# Fitting a helical minibinder to bacterial superoxide dismutase

A binding surface that mixes charged, polar and hydrophobic groups poses a problem of balance. A partner gains by covering nonpolar side chains, but each polar group it takes out of water needs a new hydrogen bond or ion pair in return. This site on a bacterial superoxide dismutase is such a surface, built mostly from helices and loops. Its partner here is a 64-residue minibinder that meets it with two helices.

Target sequence: MKRRKFIYSLGAISALSYINPLANNLTKLTNNNNRRNLTMGKFELPALPYEYDALEPHIDKMTMEIHLTKHHNAYVTKLNGAVEGNDLEGKALEDMFGNISSLPGAVRNNGGGHFNHSLFWNIMKKNGGGTPDGALSDAINAAFGSFDTFKSNFGDAAATRFGSGWAWLIKQDGKLLVTSTPNQDNPLMDVADEKGTPILGLDVWEHAYYLKYQNRRPEYIEHWWNVINWQEVAKRFSEAK

Starting binder sequence: MTAAEEMAEVEEEEDEFFAKLVKPLKEASTEEEREKYADELFEVDEEFSEEQFELQDQLDEEEQ

Folding the sequences together gives this model.
Amino acid sequence: MKRRKFIYSLGAISALSYINPLANNLTKLTNNNNRRNLTMGKFELPALPYEYDALEPHIDKMTMEIHLTKHHNAYVTKLNGAVEGNDLEGKALEDMFGNISSLPGAVRNNGGGHFNHSLFWNIMKKNGGGTPDGALSDAINAAFGSFDTFKSNFGDAAATRFGSGWAWLIKQDGKLLVTSTPNQDNPLMDVADEKGTPILGLDVWEHAYYLKYQNRRPEYIEHWWNVINWQEVAKRFSEAK
Amino acid sequence: MTAAEEMAEVEEEEDEFFAKLVKPLKEASTEEEREKYADELFEVDEEFSEEQFELQDQLDEEEQ
Repeated sequence: MKRRKFIYSLGAISALSYINPLANNLTKLTNNNNRRNLTMGKFELPALPYEYDALEPHIDKMTMEIHLTKHHNAYVTKLNGAVEGNDLEGKALEDMFGNISSLPGAVRNNGGGHFNHSLFWNIMKKNGGGTPDGALSDAINAAFGSFDTFKSNFGDAAATRFGSGWAWLIKQDGKLLVTSTPNQDNPLMDVADEKGTPILGLDVWEHAYYLKYQNRRPEYIEHWWNVINWQEVAKRFSEAK
Repeated sequence: MTAAEEMAEVEEEEDEFFAKLVKPLKEASTEEEREKYADELFEVDEEFSEEQFELQDQLDEEEQ
């Protein structure tokens, strides 16, 4: 069956003009209060902790720019739209995941997308890679036998995730486990096959790698090991329950 | 057709659309041209992601 052609989507162009002097004063005061309220109740696109080219040659600059400014930004915009004017407005994102199965699909997809990508940027860095040490290394050895076995298991989870999704290293009951999720699901969600606190994640949606790697997901995965911020992963491990 | 078979067709069709955009995006000579193809790539991802999400709901139901 042929897919429906794109229906062009225009962002709503709304221009509200107040030419009343009294309305201007009230609008100024109301806007300041509304901005505070909207900011408290709105999710925001995070800044990258590095430049768009920081992950070269492993993840190309153009991918990083599009991935943040288009894909992640859209998740944020749609998430804000999905919670506006209902009882989810003002809730912390992580507090929604435990019963995501009873929430609107737009909250699941866009809330997951926002959370997953926010984690993803922070667990990578310029001149990353290498191996973890300390308690994280001990936990990896305890769960998988060795770092090399962990890498193999994680790489397999990422490579064999059918379609779009994520591979994860999670902390579950004090132990580490590799899992994967479809689409923008994550292991904090009640719908996840394996639940736990994600400390490392790899985006295997085609938008994450297609410009440099096309359909060669295994090559993307191999390169990704070179950009991991193990200090951030260790921090998340120590903070996870 | 099962939801898993439909997901495979969706992924394959998305691949075909992405493939058409890689070269123009990389060869864009102006910022305006680059932004145009970046928007098209994003819109492809958006359209297919909505369909993939709906198919995931069907996959979840078929497992029950």

All structures and outcomes below are predictions from a structural model, plausible but untested by experiment.

At the start, the binder's first helix runs past target residues F162, Y210 and L211, while its second crosses target residues K70, H71, H207 and W205. Each variant is made from the running best and compared with it. Changes always refer to binder residues.

## A4Q

A4, near the beginning of the first helix, grazes the target's loop residue F162. With glutamine in its place, predicted binding is about the same. The longer side chain does rest against F162, but contact at this edge apparently adds little, and the starting design remains the running best.

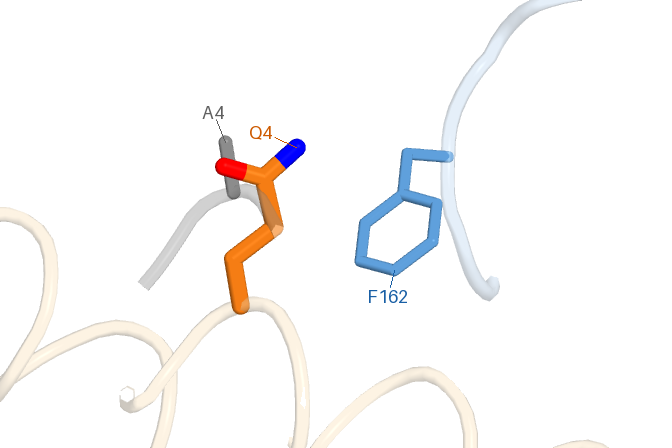
A4Q is shown beside target F162, with the old side chain in gray, the new one in orange and the target in blue. Only one of the repeated predictions is pictured each time, with dashes for its possible hydrogen bonds; the text goes by what most predictions agree on, which may be fewer bonds.

## L25K

L25, late in the first helix, lies against target M62 and L211. Lysine here makes the variant far less likely to bind, by the model, and is discarded.

K25 forms a hydrogen bond to the backbone of target L211 but gives up both hydrophobic contacts. Elsewhere, binder K26 loses its hydrogen bond to that backbone, binder E35 its salt bridge to target K70, and binder E13 its contact with target R3. The likely cause is a charge placed on a nonpolar patch, where a hydrogen bond poorly repays the loss of packing and hydration.

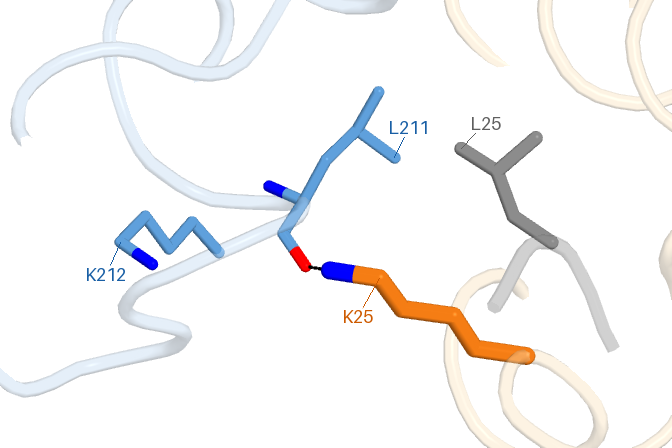
L25K is shown with target L211 and K212, the old binder superimposed on the new pose.

## A19L

A19 in the first helix makes only glancing contact with target Y210. The leucine variant is level with the running best by the score and is not kept. L19 merely brushes target Y210 and Q214, so it probably buries little extra surface, although binder D15 now rests on Y210.

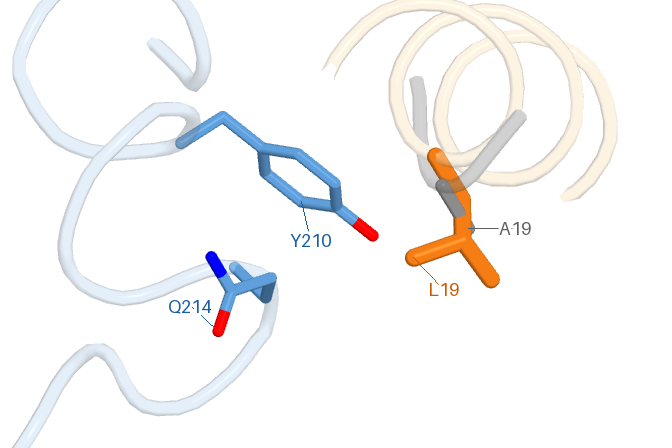
A19L appears beside target Y210 and Q214.

## A8S

A8 in the first helix sits against the ring of target F162. Serine leaves predicted binding essentially unchanged, and alanine stays. The contact with F162 loosens and binder E13 comes away from target R3, which suggests that neither contact contributes much.

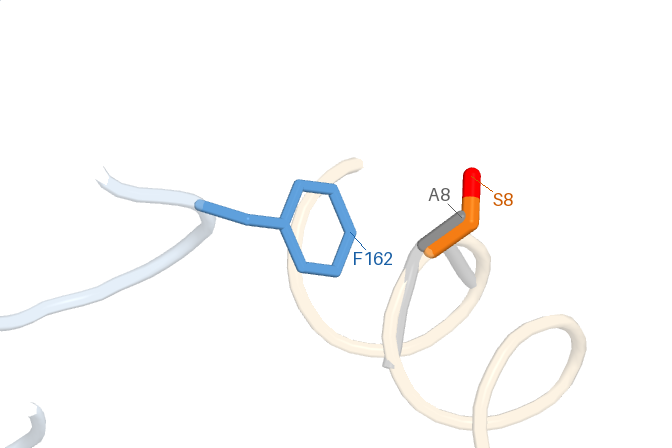
A8S is shown with target F162, the old binder overlaid on the new pose.

## L25F

Phenylalanine replaces the leucine that covers target M62 and L211. By the model, this variant is about as likely to bind as the running best, so L25 is retained. The ring keeps both partners and also reaches target I66. Taken with the lysine result, this suggests that hydrophobic character matters more here than exact shape.

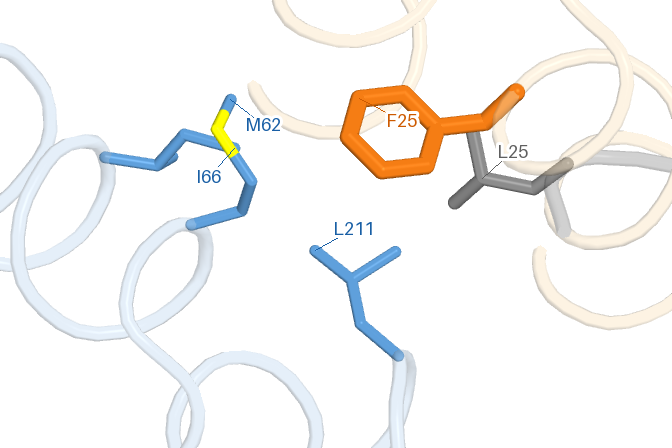
L25F is drawn among target M62, I66 and L211.

## L41F

L41 in the second helix contacts target L211. With phenylalanine here, predicted binding is stronger, and the variant becomes the running best.

F41 keeps that contact and extends to target H71 and H207, the histidines to which binder D45 is hydrogen-bonded. A broad, flat ring plausibly fills this space more completely than leucine. The gain comes despite several losses: the hydrogen bond from binder E11 to the backbone of target S164, the contact of binder E47 with target F6, and the salt bridge from binder D60 to target R108.

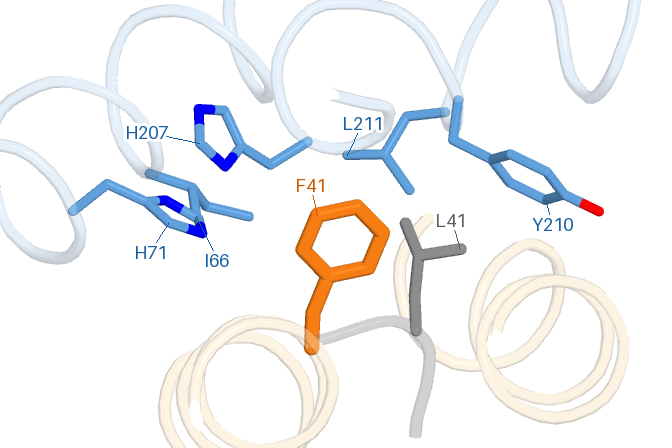
L41F is shown with target I66, H71, H207, Y210 and L211.

## K26R + D39R

K26 in the first helix donates a hydrogen bond to the backbone of target L211, and D39 in the second forms a salt bridge with target K70. The double arginine variant is neither superior nor inferior by the score and is set aside. R26 preserves the hydrogen bond, while R39 puts a positive charge near K70. Tolerance of this reversal may mean that water screens the charges.

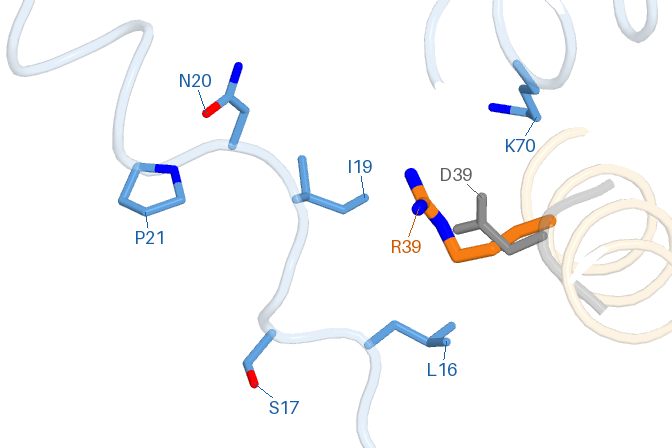
D39R appears with target K70 and nearby L16, S17, I19, N20 and P21.

## D39Y

Tyrosine now replaces D39, the ion-pair partner of target K70. Predicted binding holds steady, and the running best stands. Y39 only skims the lysine, while binder R34 gains contact with target M62. This salt bridge again looks dispensable, perhaps because binder E35 can also pair with K70.

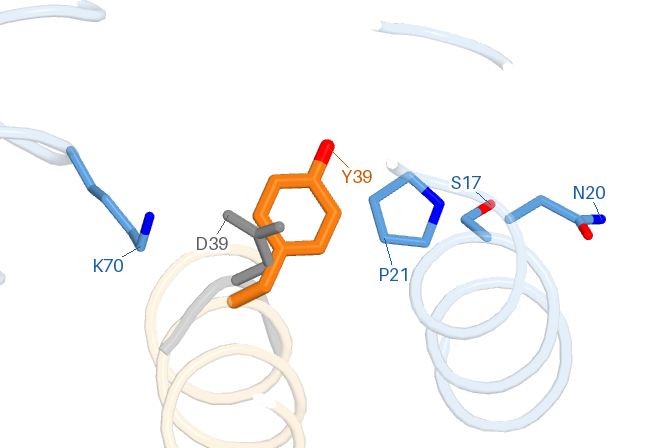
D39Y is shown near target S17, N20, P21 and K70.

## D60E

D60, toward the end of the second helix, has no lasting contact with the target in the running best. Lengthening it to glutamate makes binding no more or less likely, by the model, and the change is dropped.

E60 forms a salt bridge with target R108 but also approaches the acidic target D185, so attraction and repulsion may cancel. Added contacts from binder E11, E47 and Q56 to target S164, F6 and N183, respectively, bring no evident benefit.

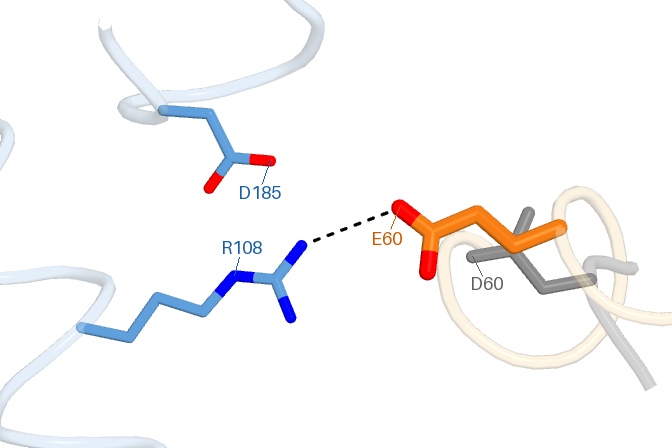
D60E is drawn with target R108 and D185.

## F17Q + V22T

In the first helix, F17 rests on target I7 and V22 on target Y210. Making both more polar yields a comparable design by the score, and neither change is kept. Q17 has no stable partner, T22 lies against target L211, and the binder shifts, with its F41 leaving target H71. The shift may compensate for the lost packing, but the contacts do not establish this.

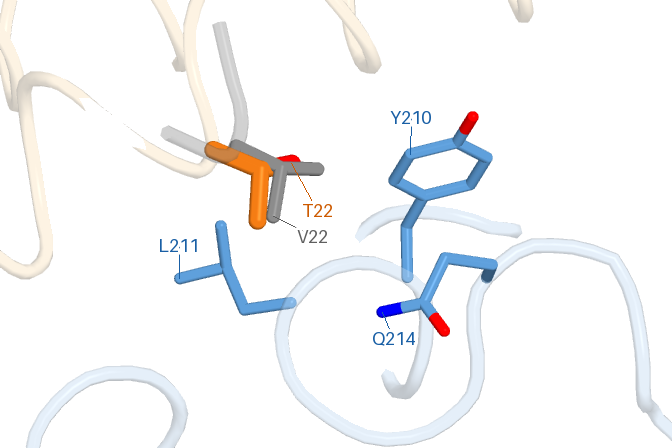
V22T is shown beside target Y210, L211 and Q214.

## E13T + F48W

E13 in the first helix lightly touches target R3, and F48 in the second grazes target L10. Changing them to threonine and tryptophan weakens predicted binding, so both are reverted.

T13 remains marginal, whereas W48 hydrogen-bonds to target S164 and presses on target W205. Binder E14 gains contact with target E206, and binder D15 a hydrogen bond to target Y210, but binder E11 and F41 come away from target G163 and H71. The bulky indole may disturb the surrounding fit, though its effect cannot be separated from that of T13.

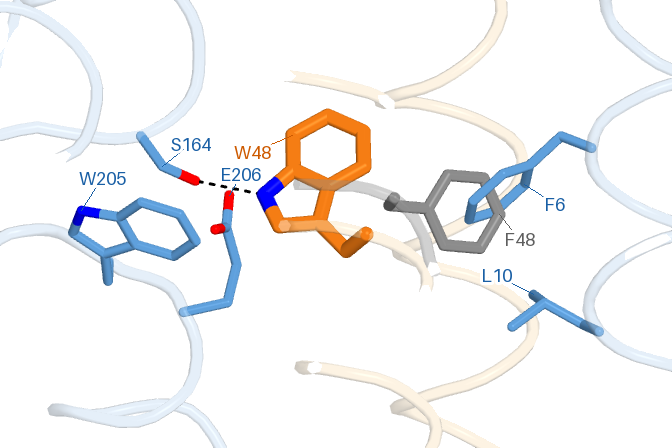
F48W appears among target F6, L10, S164, W205 and E206.

## D39Q + F53D

Both changes lie in the second helix, where D39 pairs with target K70 and F53 leans on target N109. The variant is about as likely to bind, by the model, and is not carried forward. Q39 hydrogen-bonds to K70, D53 to target N183, and binder E11 to the backbone of target G163. These polar contacts may roughly replace what is lost.

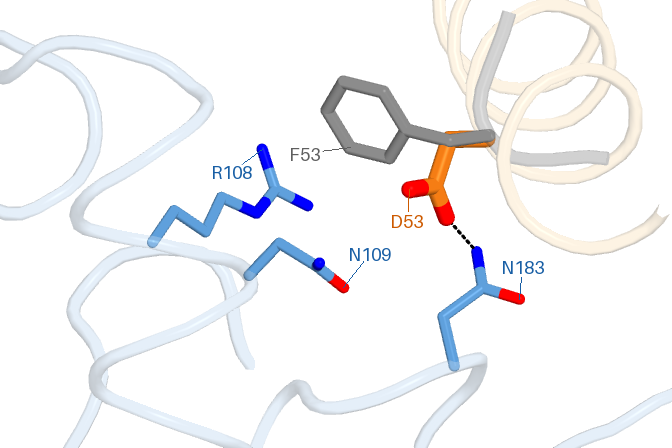
F53D is shown with target R108, N109 and N183.

## F48Y

This change adds a hydroxyl to F48, whose ring just reaches target L10. Predicted binding scarcely moves, and phenylalanine stays. Y48 finds no consistent partner, binder E11 regains its hydrogen bond to the backbone of target S164, and binder F41 parts from target H71. That last loss is tolerated here, so it is unlikely by itself to explain the result for E13T + F48W.

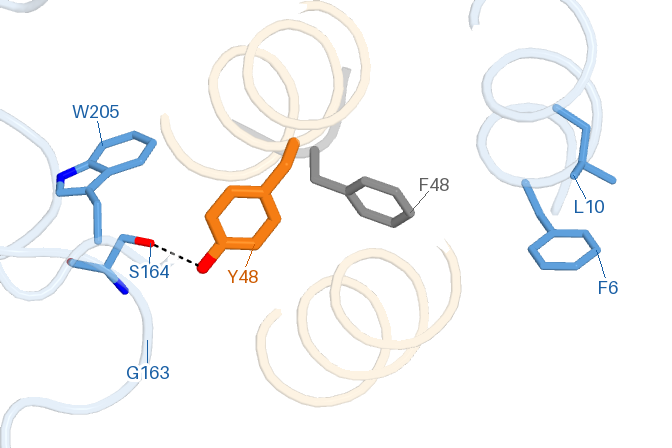
F48Y is drawn near target F6, L10, G163, S164 and W205.

## F53L

Leucine replaces the F53 ring that lies against target N109. By the score the two designs are about equal, and F53 remains. L53 contacts target N183 instead, and binder D15 gains a hydrogen bond to target Y210. Trading one asparagine contact for another seems to be a nearly even exchange.

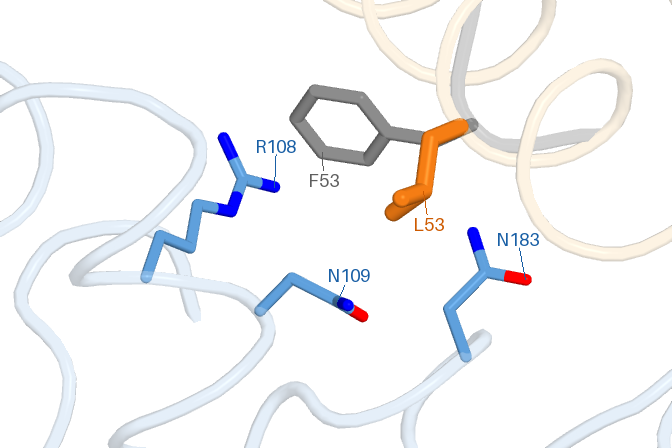
F53L appears beside target R108, N109 and N183.

## E6N + R34K

E6 in the first helix has a backbone hydrogen bond with target R3, and R34 in the second is at the fringe of target M62. Predicted binding is similar after the two changes, and neither is adopted. N6 disengages, while K34 forms a salt bridge with target E65. Binder F17 and E47 also pick up target R4 and I7, respectively, so small gains and losses may balance.

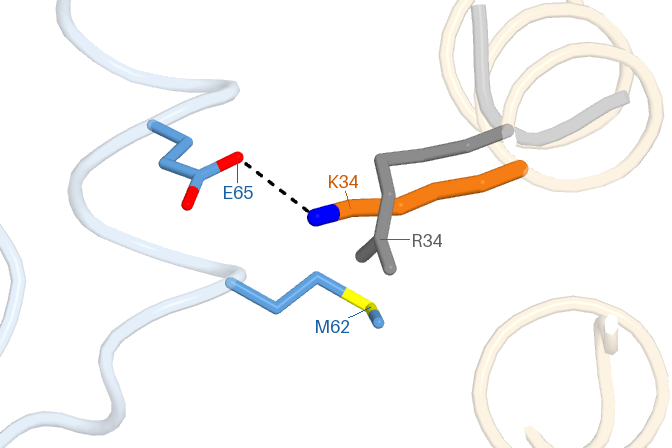
R34K is shown with target M62 and E65.

## D39E + Q52H

In the second helix, D39 bridges to target K70, and Q52 only brushes target S164 and N183. The variant with glutamate and histidine is superior by the score and becomes the running best.

E39 maintains the salt bridge, and H52 makes a backbone hydrogen bond with N183. Binder D15 adds a hydrogen bond to target Y210, while binder D45 loses contact with target W205. Better seating against the target's loops, a more relaxed ion pair, or both could explain the gain, since neither change is tested alone.

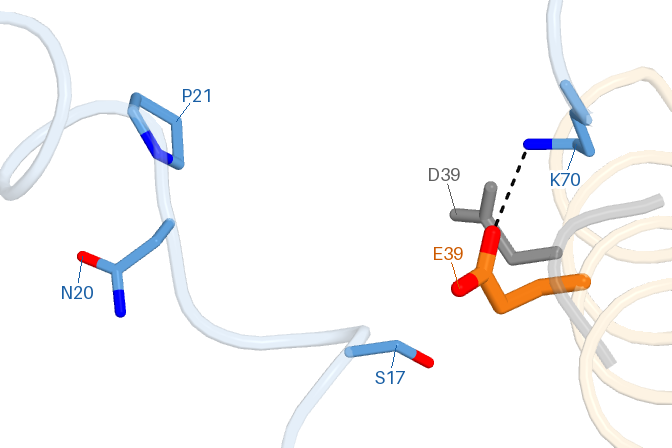
D39E is drawn near target S17, N20, P21 and K70.

## F17L + Q56E

F17 in the first helix covers target I7, and Q56 in the second lies against P182 in a target strand. With leucine and glutamate, the design is less likely to bind, by the model, and the pair is rejected.

L17 no longer holds I7, E56 stays on P182, and binder D45 returns to target W205. Because the I7 contact is lost without penalty in F17Q + V22T, an added charge beside the nonpolar proline is a plausible cost. The paired changes leave the cause unresolved.

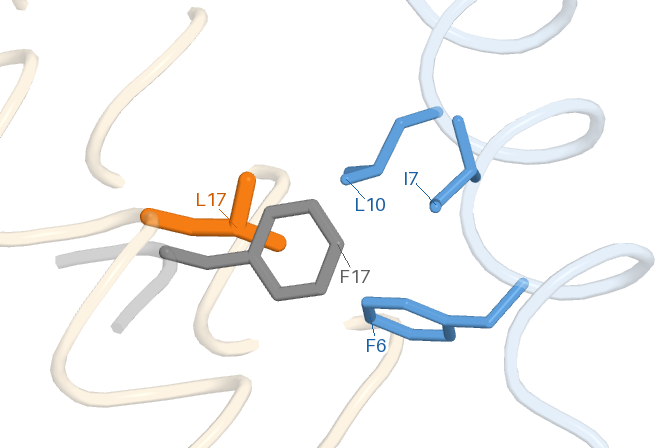
F17L appears with target F6, I7 and L10.

## F53Y

In the running best, F53 now nestles against target N109, N183 and W205. Tyrosine strengthens predicted binding and is carried forward. Y53 has the same partners, so the contacts do not explain the gain. A hydroxyl may suit the polar asparagine surroundings while the ring preserves packing, but no new hydrogen bond is evident.

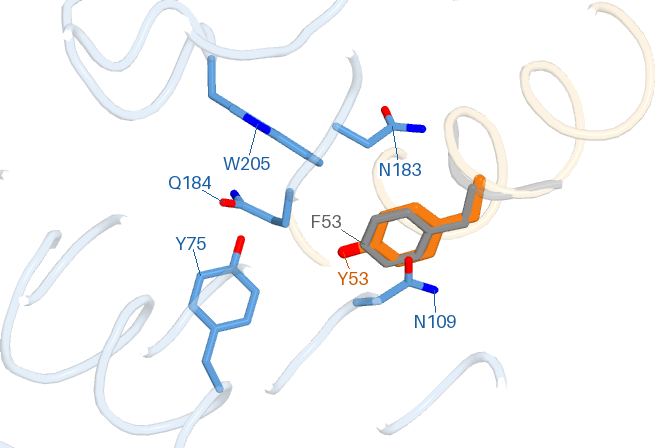
F53Y is shown among target Y75, N109, N183, Q184 and W205.

## The final design: D39E + L41F + Q52H + F53Y

The overall best design carries these four changes, all in the second helix, and is far superior to the starting design by the score. The model is confident in its interface.

Final binder sequence: MTAAEEMAEVEEEEDEFFAKLVKPLKEASTEEEREKYAEEFFEVDEEFSEEHYELQDQLDEEEQ

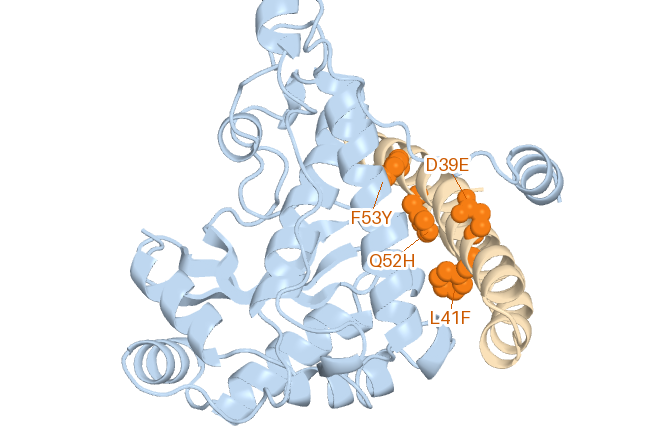
The whole final complex is shown with the target in pale blue, the binder in pale orange and the side chains that differ from the start as orange spheres.

## What this target wants from a binder

The predictions favor hydrophobic cover for the region around target L211. Binder position 25 takes leucine or phenylalanine against target M62 and L211, and position 41 does better with phenylalanine than leucine, reaching target H207, Y210 and L211 in the final design. Nearby, binder F18 lies on target E206 and Y210, binder F42 lies on target K70, H71 and A74, and binder D45 hydrogen-bonds to target H71 and H207. These three appear to support the interface, although no variant tests them.

Farther along the second helix, the predictions favor tyrosine at position 53, against target N109, N183 and W205, and histidine at 52 in combination with glutamate at 39. Position 39 otherwise tolerates varied chemistry, and positions 4, 8, 19 and 60 are indifferent to the changes tried.

The clearest thing to avoid is lysine, and by inference other charged side chains, at position 25. The combinations E13T + F48W and F17L + Q56E also weaken predicted binding. Extra hydrogen bonds and salt bridges often bring no gain here, and the model appears to favor well-fitted rings and an intact hydrophobic patch.